The target was a DUF1801 domain-containing protein from a Chloroflexota bacterium.

Target sequence: MTLNQSIFDDWLSDQPPESHQLLRDIRATIIASGHNFTEGIKWGSPCYWLPEISRRTITWIQPHNDYIRLGFFNGTTMPDPQNLLEGTGKKLRHIKVHQLTNPTDSQTLTNYVQASTNLAIADPDSLSG

Starting nanobody (both chains numbered sequentially): QVQLVEYGGGSVQAGGYLRLSCVASGSISSVILYGWYRQAPGKERELVASIAKNGIIYYADSVKGRFTISRDNAKNTVYLQMNSLKPEDTAVYYCAAFTLGKQFITYWGQGTQVTVSS

This is the structural model for those sequences.
């Protein structure tokens, strides 16, 4: 009997096996930001927030058929120096991630997570409600 | 460019206190958030506390109620008052400044060692 299962591992078991490593790698970029996020499943996907700042989600991992979205709930106000942000929502934007095959790509995602999170700390109202 | 220099690290017994200082210079008007991070051997760097330009403050759960971040704008200095120190607080502490513009840049200090012995 196992009493200690991660929320992410349980959710991951329901995802296609070929996506598992990429999903883990994207999660690692979020952890590498150096922020002690709360992790939970919202809208069927892993979501990350800092409850001391706001109950609103900062970033999330949303699988799609051919890629995974790394989403930012303050995406319209955060900087986008590499033109990676896509989407049409009022505040939500995402990066489409097809693979993370080199360290530069991973560091880029971590930089975006850091920027979104630091903006959320400095301005919690930047986040979609 | 932003330069950050940390002061105030050292060794103390568990239950003790230390105050860290981070003196900022250079293009500091562009900074929207200052943070204290720490890194213990073999662990990833983690955010401990931050203070925004607008006064919003964040604390990691592990330090809430024991650590206090503050800022003296006249001296361009950010402080971390660390009370009720535990051996688990042993780490190199880094000051960071986050700027937001076309690029998002984090500037780091050199770090200062904090050692808490039991």
């Amino acid at each position: 009997m196992t009493l200690n299962q991660s929320i992410f591992d349980d959710w991951l078991s329901d995802q296609p096996p070929e996506s598992h490593q990429l999903l883990r790698d994207i999660r690692a970029t979020i952890i590498a930001s150096g922020h002690n996020f709360t992790e939970g499943i919202k809208w069927g996907s892993p979501c990350y927030w800092l409850p001391e700042i706001s109950r609103r989600t900062i970033t999330w991992i949303q699988p799609h058929n051919d890629y995974i979205r790394l989403g930012f709930f303050n995406g319209t106000t955060m900087p986008d120096p590499q033109n990676l942000l896509e989407g049409t929502g009022k505040k939500l934007r995402h990066i489409k991630v097809h693979q993370l095959t080199n360290p530069t790509d991973s560091q880029t995602l971590t930089n975006y997570v850091q920027a979104s999170t630091n903006l959320a700390i400095a301005d919690p109202d930047s986040l979609s409600g | 460019q932003v330069q950050l220099v940390e002061y105030g690290g050292g060794s103390v017994q568990a239950g003790g206190y230390l105050r860290l200082s981070c003196v900022a210079s250079g293009s500091i008007s562009s900074v929207i958030l200052y943070g204290w991070y720490r890194q213990a051997p073999g662990k990833e760097r983690e955010l401990v506390a931050s203070i925004a330009k607008n006064g919003i403050i964040y604390y990691a759960d592990s330090v809430k109620g024991r650590f206090t971040i503050s800022r003296d704008n006249a001296k361009n200095t950010v402080y971390l008052q660390m009370n009720s120190l535990k051996p688990e607080d042993t780490a190199v502490y880094y000051c960071a400044a986050f700027t937001l513009g076309k690029q998002f840049i984090t500037y780091w200090g050199q770090g200062t060692q904090v050692t808490v012995s039991s």

All structures and outcomes were computed, with each effect judged by comparing predicted interfaces, and none was measured.

## Variant 1: L33I/I57T

With L33I/I57T, the modelled interaction got stronger, and this variant became the incumbent. In CDR1, Ile33 lay against the target's Asn118 and Ile121, as leucine had, but with its branch nearer the backbone. In CDR2, Thr57 gave up a faint contact with the target's Ile53. These small differences did not explain the gain.

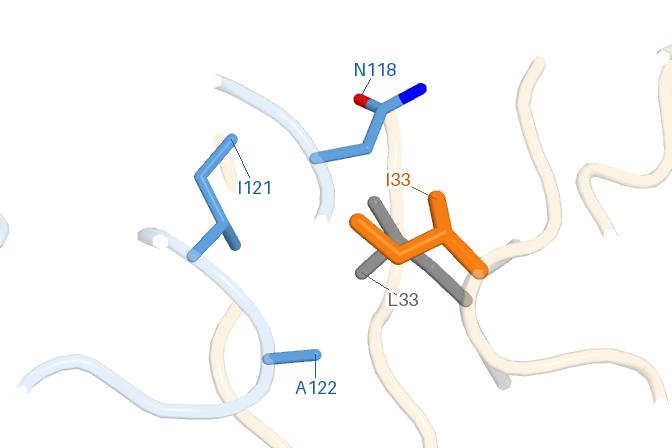
L33I beside the target's Asn118, Ile121 and Ala122, with the old side chain gray, the new one orange and target residues blue. Here and below, any dashes link polar atoms that lie close in one sampled model; the text counts only contacts that most of the models share.

## Variant 2: I56P/G101A

The I56P/G101A variant ranked far worse, and no reliable binding arrangement was predicted. Ile56 in CDR2 had grazed the target's Ile53, Ile121 and Pro124, while Gly101 in CDR3 had brushed its Pro79. Both substitutions restrict the backbone, so a change in loop shape may have mattered more than these light contacts.

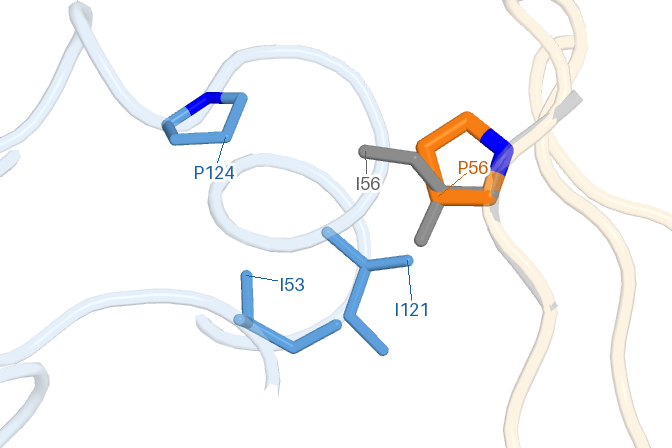
I56P laid onto the incumbent's pose, near the target's Ile53, Ile121 and Pro124.

## Variant 3: I33H/F98T

Combining I33H/F98T made the modelled interaction much weaker and left the nanobody's placement uncertain. Ile33 had covered the target's Asn118 and Ile121, and Phe98 in CDR3 its Ala115 and Asn118. More polar side chains probably suited this largely nonpolar helical face poorly, though their effects could not be separated.

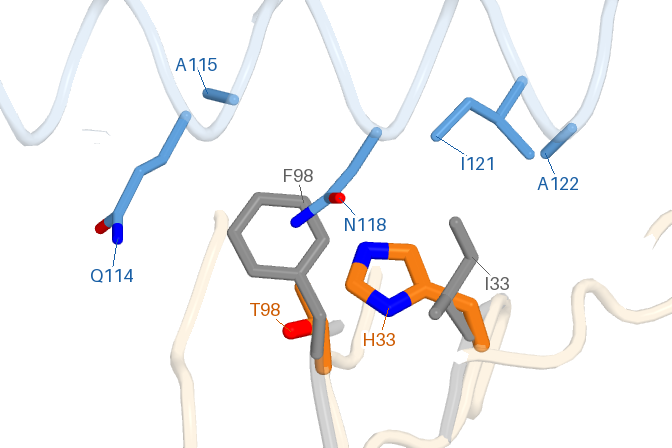
I33H/F98T on the incumbent's pose, facing the target's Ala115, Asn118 and Ile121.

## Variant 4: F98L/F104L

F98L/F104L ranked far below the incumbent, without a dependable docked structure. Besides the Phe98 contacts, the nanobody had relied on Phe104, also in CDR3, which nestled among the target's Pro79, Pro81, Asn111, Tyr112 and Ala115. Leucine kept both positions hydrophobic, suggesting that the size or flat shape of at least one ring mattered.

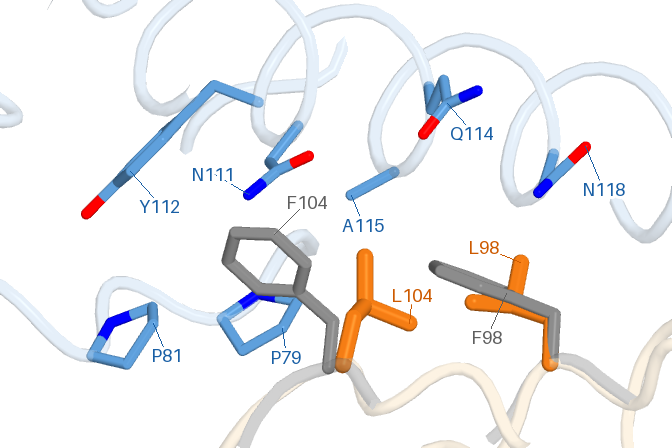
F98L/F104L placed on the incumbent's pose, with the target's Pro79, Pro81, Tyr112, Ala115 and Asn118.

## Variant 5: I56V/F104N

The modelled interaction weakened sharply with I56V/F104N, and the complex could not be predicted with confidence. Valine shortened a side chain that had only skimmed the target. Asparagine replaced the well-surrounded Phe104 ring with a small polar amide, which seemed the likelier cause, although it was not tested alone.

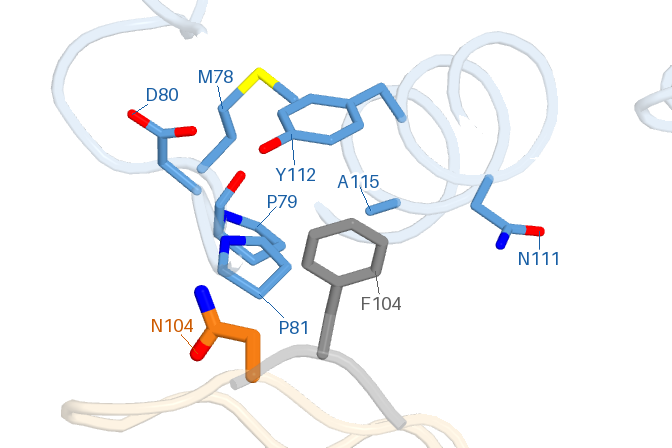
F104N among the target's Pro79, Pro81, Asn111, Tyr112 and Ala115.

## Variant 6: I56R/Q103E/T106W

I56R/Q103E/T106W ranked better and replaced the incumbent. Arg56 rested firmly on the target's Ile53, Ile121 and Pro124, which isoleucine had only grazed; arginine's long hydrocarbon stem can cover nonpolar groups while its charge stays exposed.

In CDR3, Trp106 just reached the target's Gln114 and Asn118, where threonine had made no lasting contact. Glu103 kept glutamine's light touch on the target's Pro81 but lost that on Pro79. The nanobody's Ile32 also gained contact with Asn118. Broader coverage plausibly helped, but no single substitution could be credited.

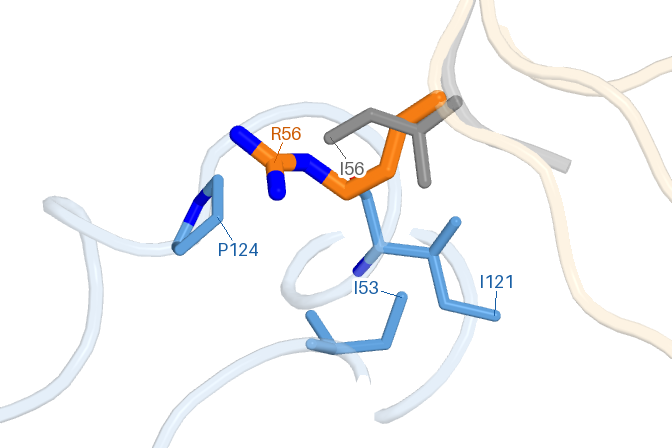
I56R alongside the target's Ile53, Ile121 and Pro124.

## Variant 7: Y58N/L100V/F104Y

The variant carrying Y58N/L100V/F104Y ranked far worse and had no credible predicted placement. Tyr58 in CDR2 had lain against the target's His35, Leu50, Glu52 and Ile121 and hydrogen-bonded to Asn36, including its backbone. Leu100 in CDR3 had bridged the target's Pro79 and Leu119. Both replacements had less reach, while Tyr104 brought a hydroxyl into a mostly nonpolar site. Any of the three could have been responsible.

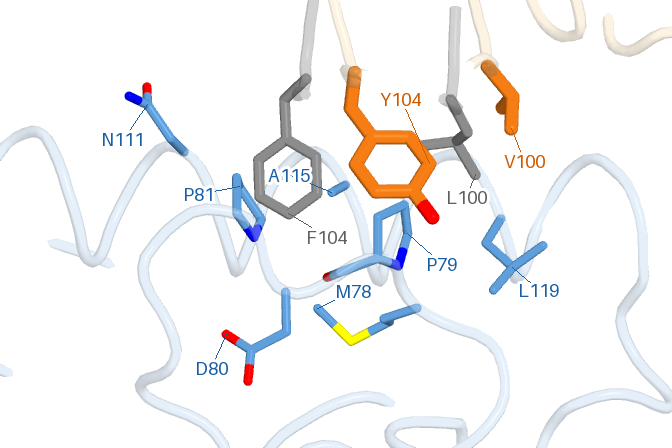
L100V/F104Y laid onto the incumbent's pose, near the target's Pro79, Pro81, Asn111, Ala115 and Leu119.

## Variant 8: I32V/Y58G

After I32V/Y58G, the modelled interaction was much weaker, and the predicted docking became unreliable. Valine trimmed the CDR1 side chain that had met the target's Asn118. Glycine removed both the ring and the hydroxyl of Tyr58, presumably the greater loss given how much of the target that residue had engaged.

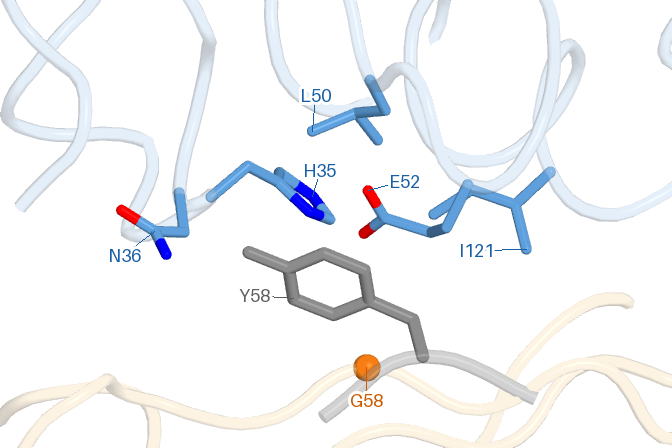
Y58G opposite the target's His35, Asn36, Leu50, Glu52 and Ile121.

## Variant 9: I28T

On its own, I28T strengthened the modelled interaction, and it was carried forward. Neither isoleucine nor threonine at this CDR1 position made steady contact with the target. An indirect effect on the loop was possible, but the contacts offered no explanation.

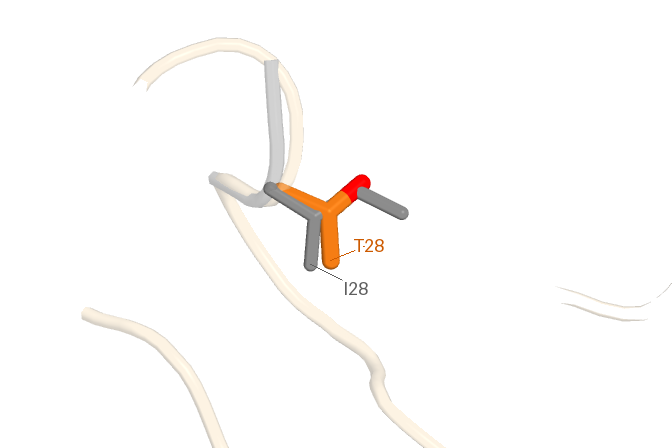
I28T, with no target residue close enough to be drawn.

## Variant 10: G101H/F104A/W106F

G101H/F104A/W106F fell far below the incumbent in rank, with no trustworthy model of the complex. Alanine would have left most of the Phe104 site empty, a plausible cause. However, histidine also added bulk beside the target's Pro79, and Phe106 offered a smaller ring toward its Gln114 and Asn118.

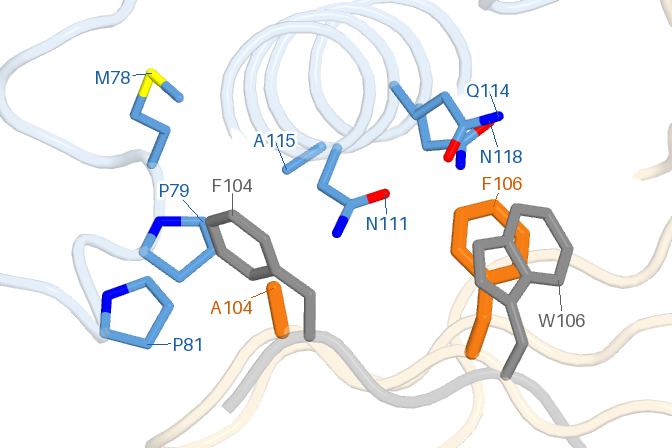
F104A/W106F with the target's Pro79, Pro81, Asn111, Gln114, Ala115 and Asn118.

## Variant 11: I33F/Y58F/G101S

A much weaker modelled interaction followed I33F/Y58F/G101S, and the nanobody's position was left in doubt. Phe33 may have been too bulky against the target's Asn118 and Ile121. Phe58 kept a ring but lacked the hydroxyl available for bonding to the target's Asn36 backbone. Ser101 made this the third variant to replace Gly101 and rank far worse, always alongside other substitutions.

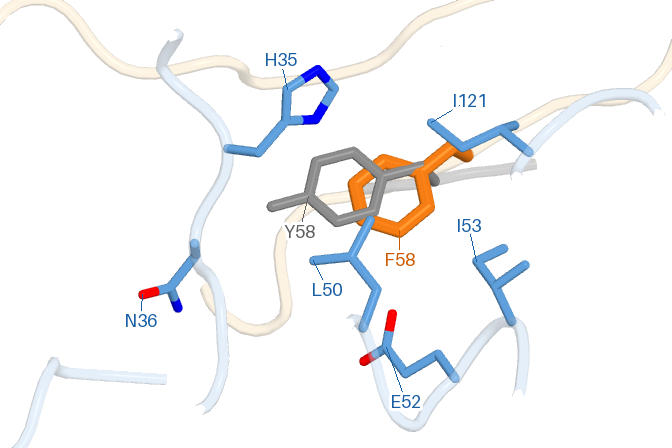
Y58F near the target's His35, Asn36, Leu50, Glu52, Ile53 and Ile121.

## Variant 12: N54E/E103V

The N54E/E103V pair ranked far worse. Asn54 in CDR2 had hydrogen-bonded to the backbone of the target's Ala122, whereas glutamate, which cannot donate a hydrogen bond when charged, only brushed that residue. Val103 made closer contact with the target's Pro81. Elsewhere, the nanobody's framework Asp61 lost a backbone hydrogen bond with the target's Asn36, and Leu100 left the target's Leu119. The losses apparently outweighed the one improved contact.

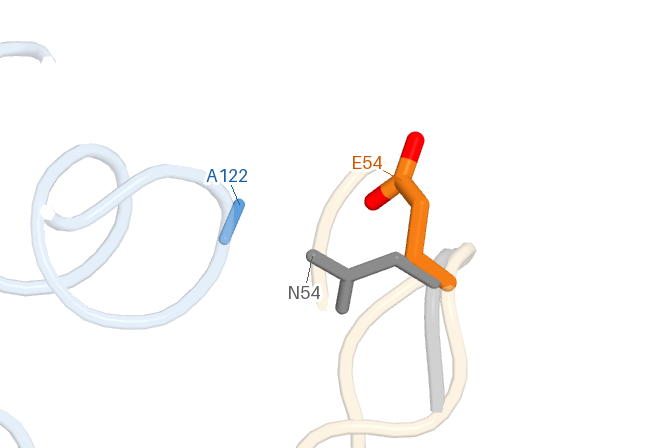
N54E next to the target's Ala122.

## Variant 13: S50P/T99S

With S50P/T99S the design ranked better, giving a new incumbent. In CDR2, Pro50 set its nonpolar ring against the target's Ile121, which serine had scarcely reached. Position 99 in CDR3 had no steady target contact before or after.

The neighboring contacts also shifted. Arg56 stopped leaning on the target's Ile121 and gained a hydrogen bond to the Ala122 backbone, while Asn54 lost its own. Tyr58 exchanged packing on the target's His35 for a hydrogen bond and gained contact with Ile53. A better-seated CDR2 was a reasonable inference, though neither substitution was isolated.

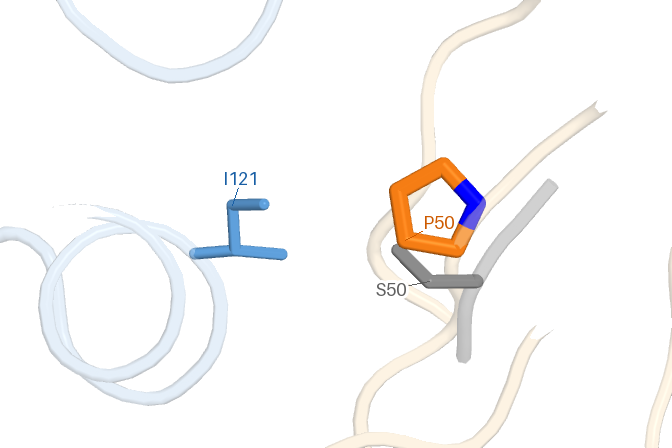
S50P beside the target's Ile121.

## Variant 14: Y58D/F98L/F104S

Y58D/F98L/F104S greatly weakened the modelled interaction, and no convincing bound arrangement emerged. Three aromatic side chains at the interface were removed together. Asp58 would also have put a negative charge near the target's Glu52, and Ser104 was probably too small and polar for the site beside its Pro79 and Pro81.

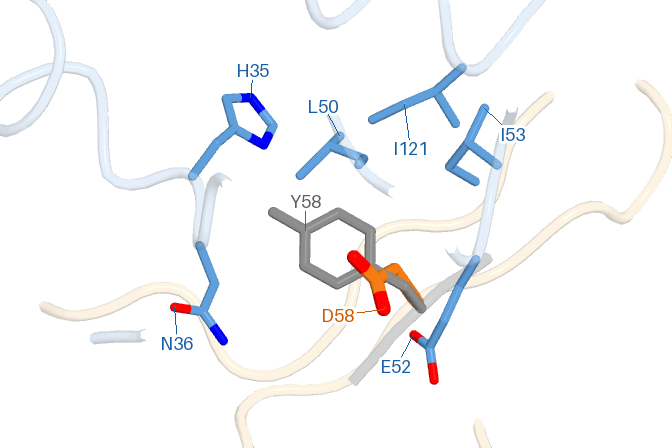
Y58D laid onto the incumbent's pose, with the target's His35, Asn36, Leu50, Glu52 and Ile53.

## Variant 15: F104L

F104L alone ranked worse. Leucine still reached the target's Pro79, Pro81, Asn111, Tyr112 and Ala115, so the difference probably lay in the fit: a flat aromatic ring can cover proline rings more fully than a branched chain. The decline was milder than with F98L/F104L, hinting that Phe98 also mattered, although the incumbent had changed in between.

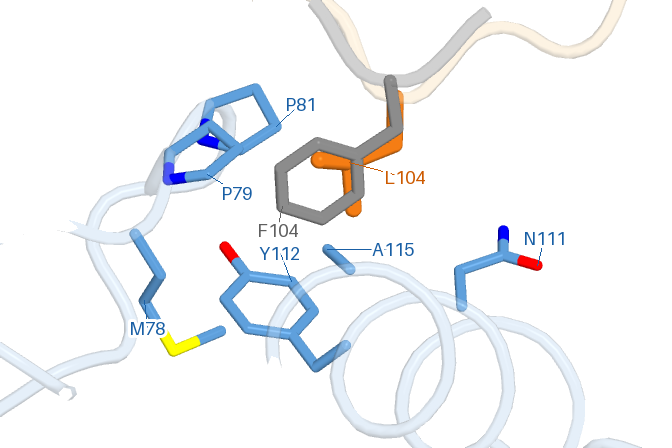
F104L among the target's Pro79, Pro81, Asn111, Tyr112 and Ala115.

## Variant 16: I32Y

The single substitution I32Y left the modelled interaction much weaker. Ile32 had sat against the target's Asn118 and Ala122, but tyrosine held no steady contact, and the nanobody's Ala52 also lost its contact with the target's Ile121. The larger ring apparently could not be accommodated against the helix.

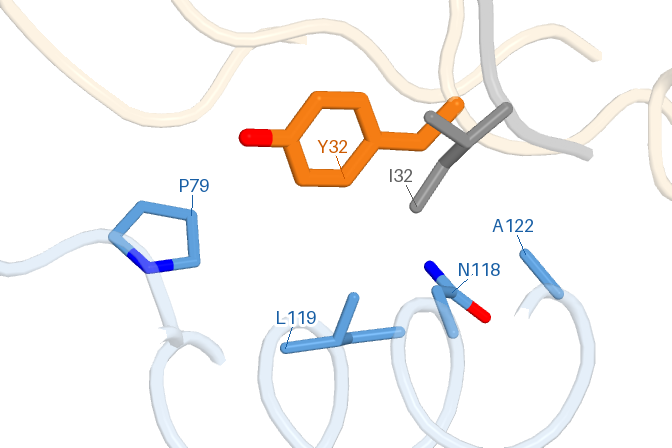
I32Y with the target's Pro79, Asn118, Leu119 and Ala122.

## Variant 17: K102R

K102R ranked about level with the incumbent, which was retained. Lysine and arginine at this CDR3 position both only skimmed the target's Pro79 and Pro81, consistent with a peripheral site that accepted either long, positive side chain.

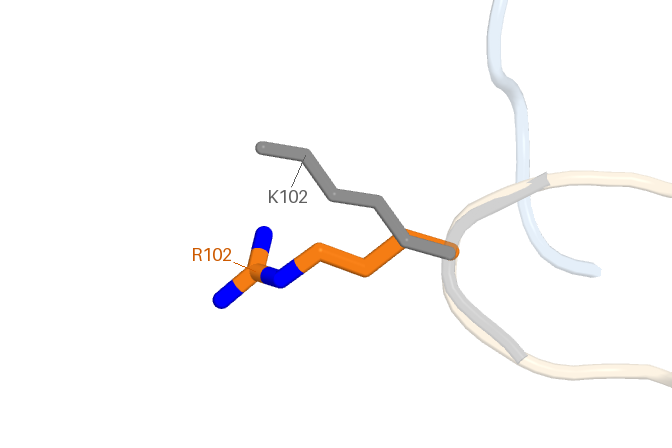
K102R, with no target residues drawn.

## The final design and the target's preferences

The best design was variant 13, carrying I28T/L33I/S50P/I56R/I57T/T99S/Q103E/T106W. It ranked far better than the starting nanobody, and its interface was predicted with confidence.

Final sequence: QVQLVEYGGGSVQAGGYLRLSCVASGSTSSVIIYGWYRQAPGKERELVAPIAKNGRTYYADSVKGRFTISRDNAKNTVYLQMNSLKPEDTAVYYCAAFSLGKEFIWYWGQGTQVTVSS

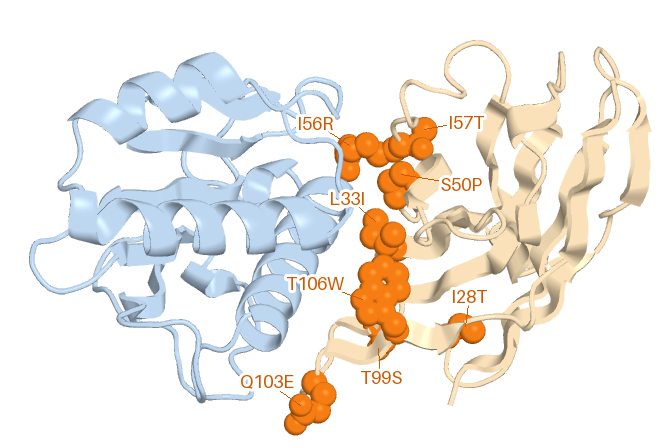
The final complex, with the target pale blue, the nanobody pale orange and the side chains that differ from the start shown as orange spheres.

The predictions favored nonpolar coverage of the target's helical face from Ala115 to Ala122. The nanobody supplied this with compact side chains at Ile32, Ile33, Pro50 and Ala52, and a ring at Phe98. Toward the target's Pro79 and Pro81, phenylalanine was preferred to leucine at position 104, with Leu100 alongside spanning Pro79 and Leu119.

Around this core, the favored design used side chains that could both pack and hydrogen-bond. Arg56 bonded to the backbone of the target's Ile121 and Ala122, Tyr58 to His35 and the Asn36 backbone, and Trp106 to Gln114. The framework added a hydrogen bond from Asp61 to the target's Asn36 and a salt bridge from Lys64 to its Glu52.

The clearest changes to avoid, according to the predictions, were tyrosine at position 32 and leucine at 104. Variants that replaced Tyr58, Phe98 or Gly101, put histidine or phenylalanine at 33, placed glutamate at 54, or made 104 small or polar also ranked far worse. Those changes were tested only in combination, so the case against each was less certain.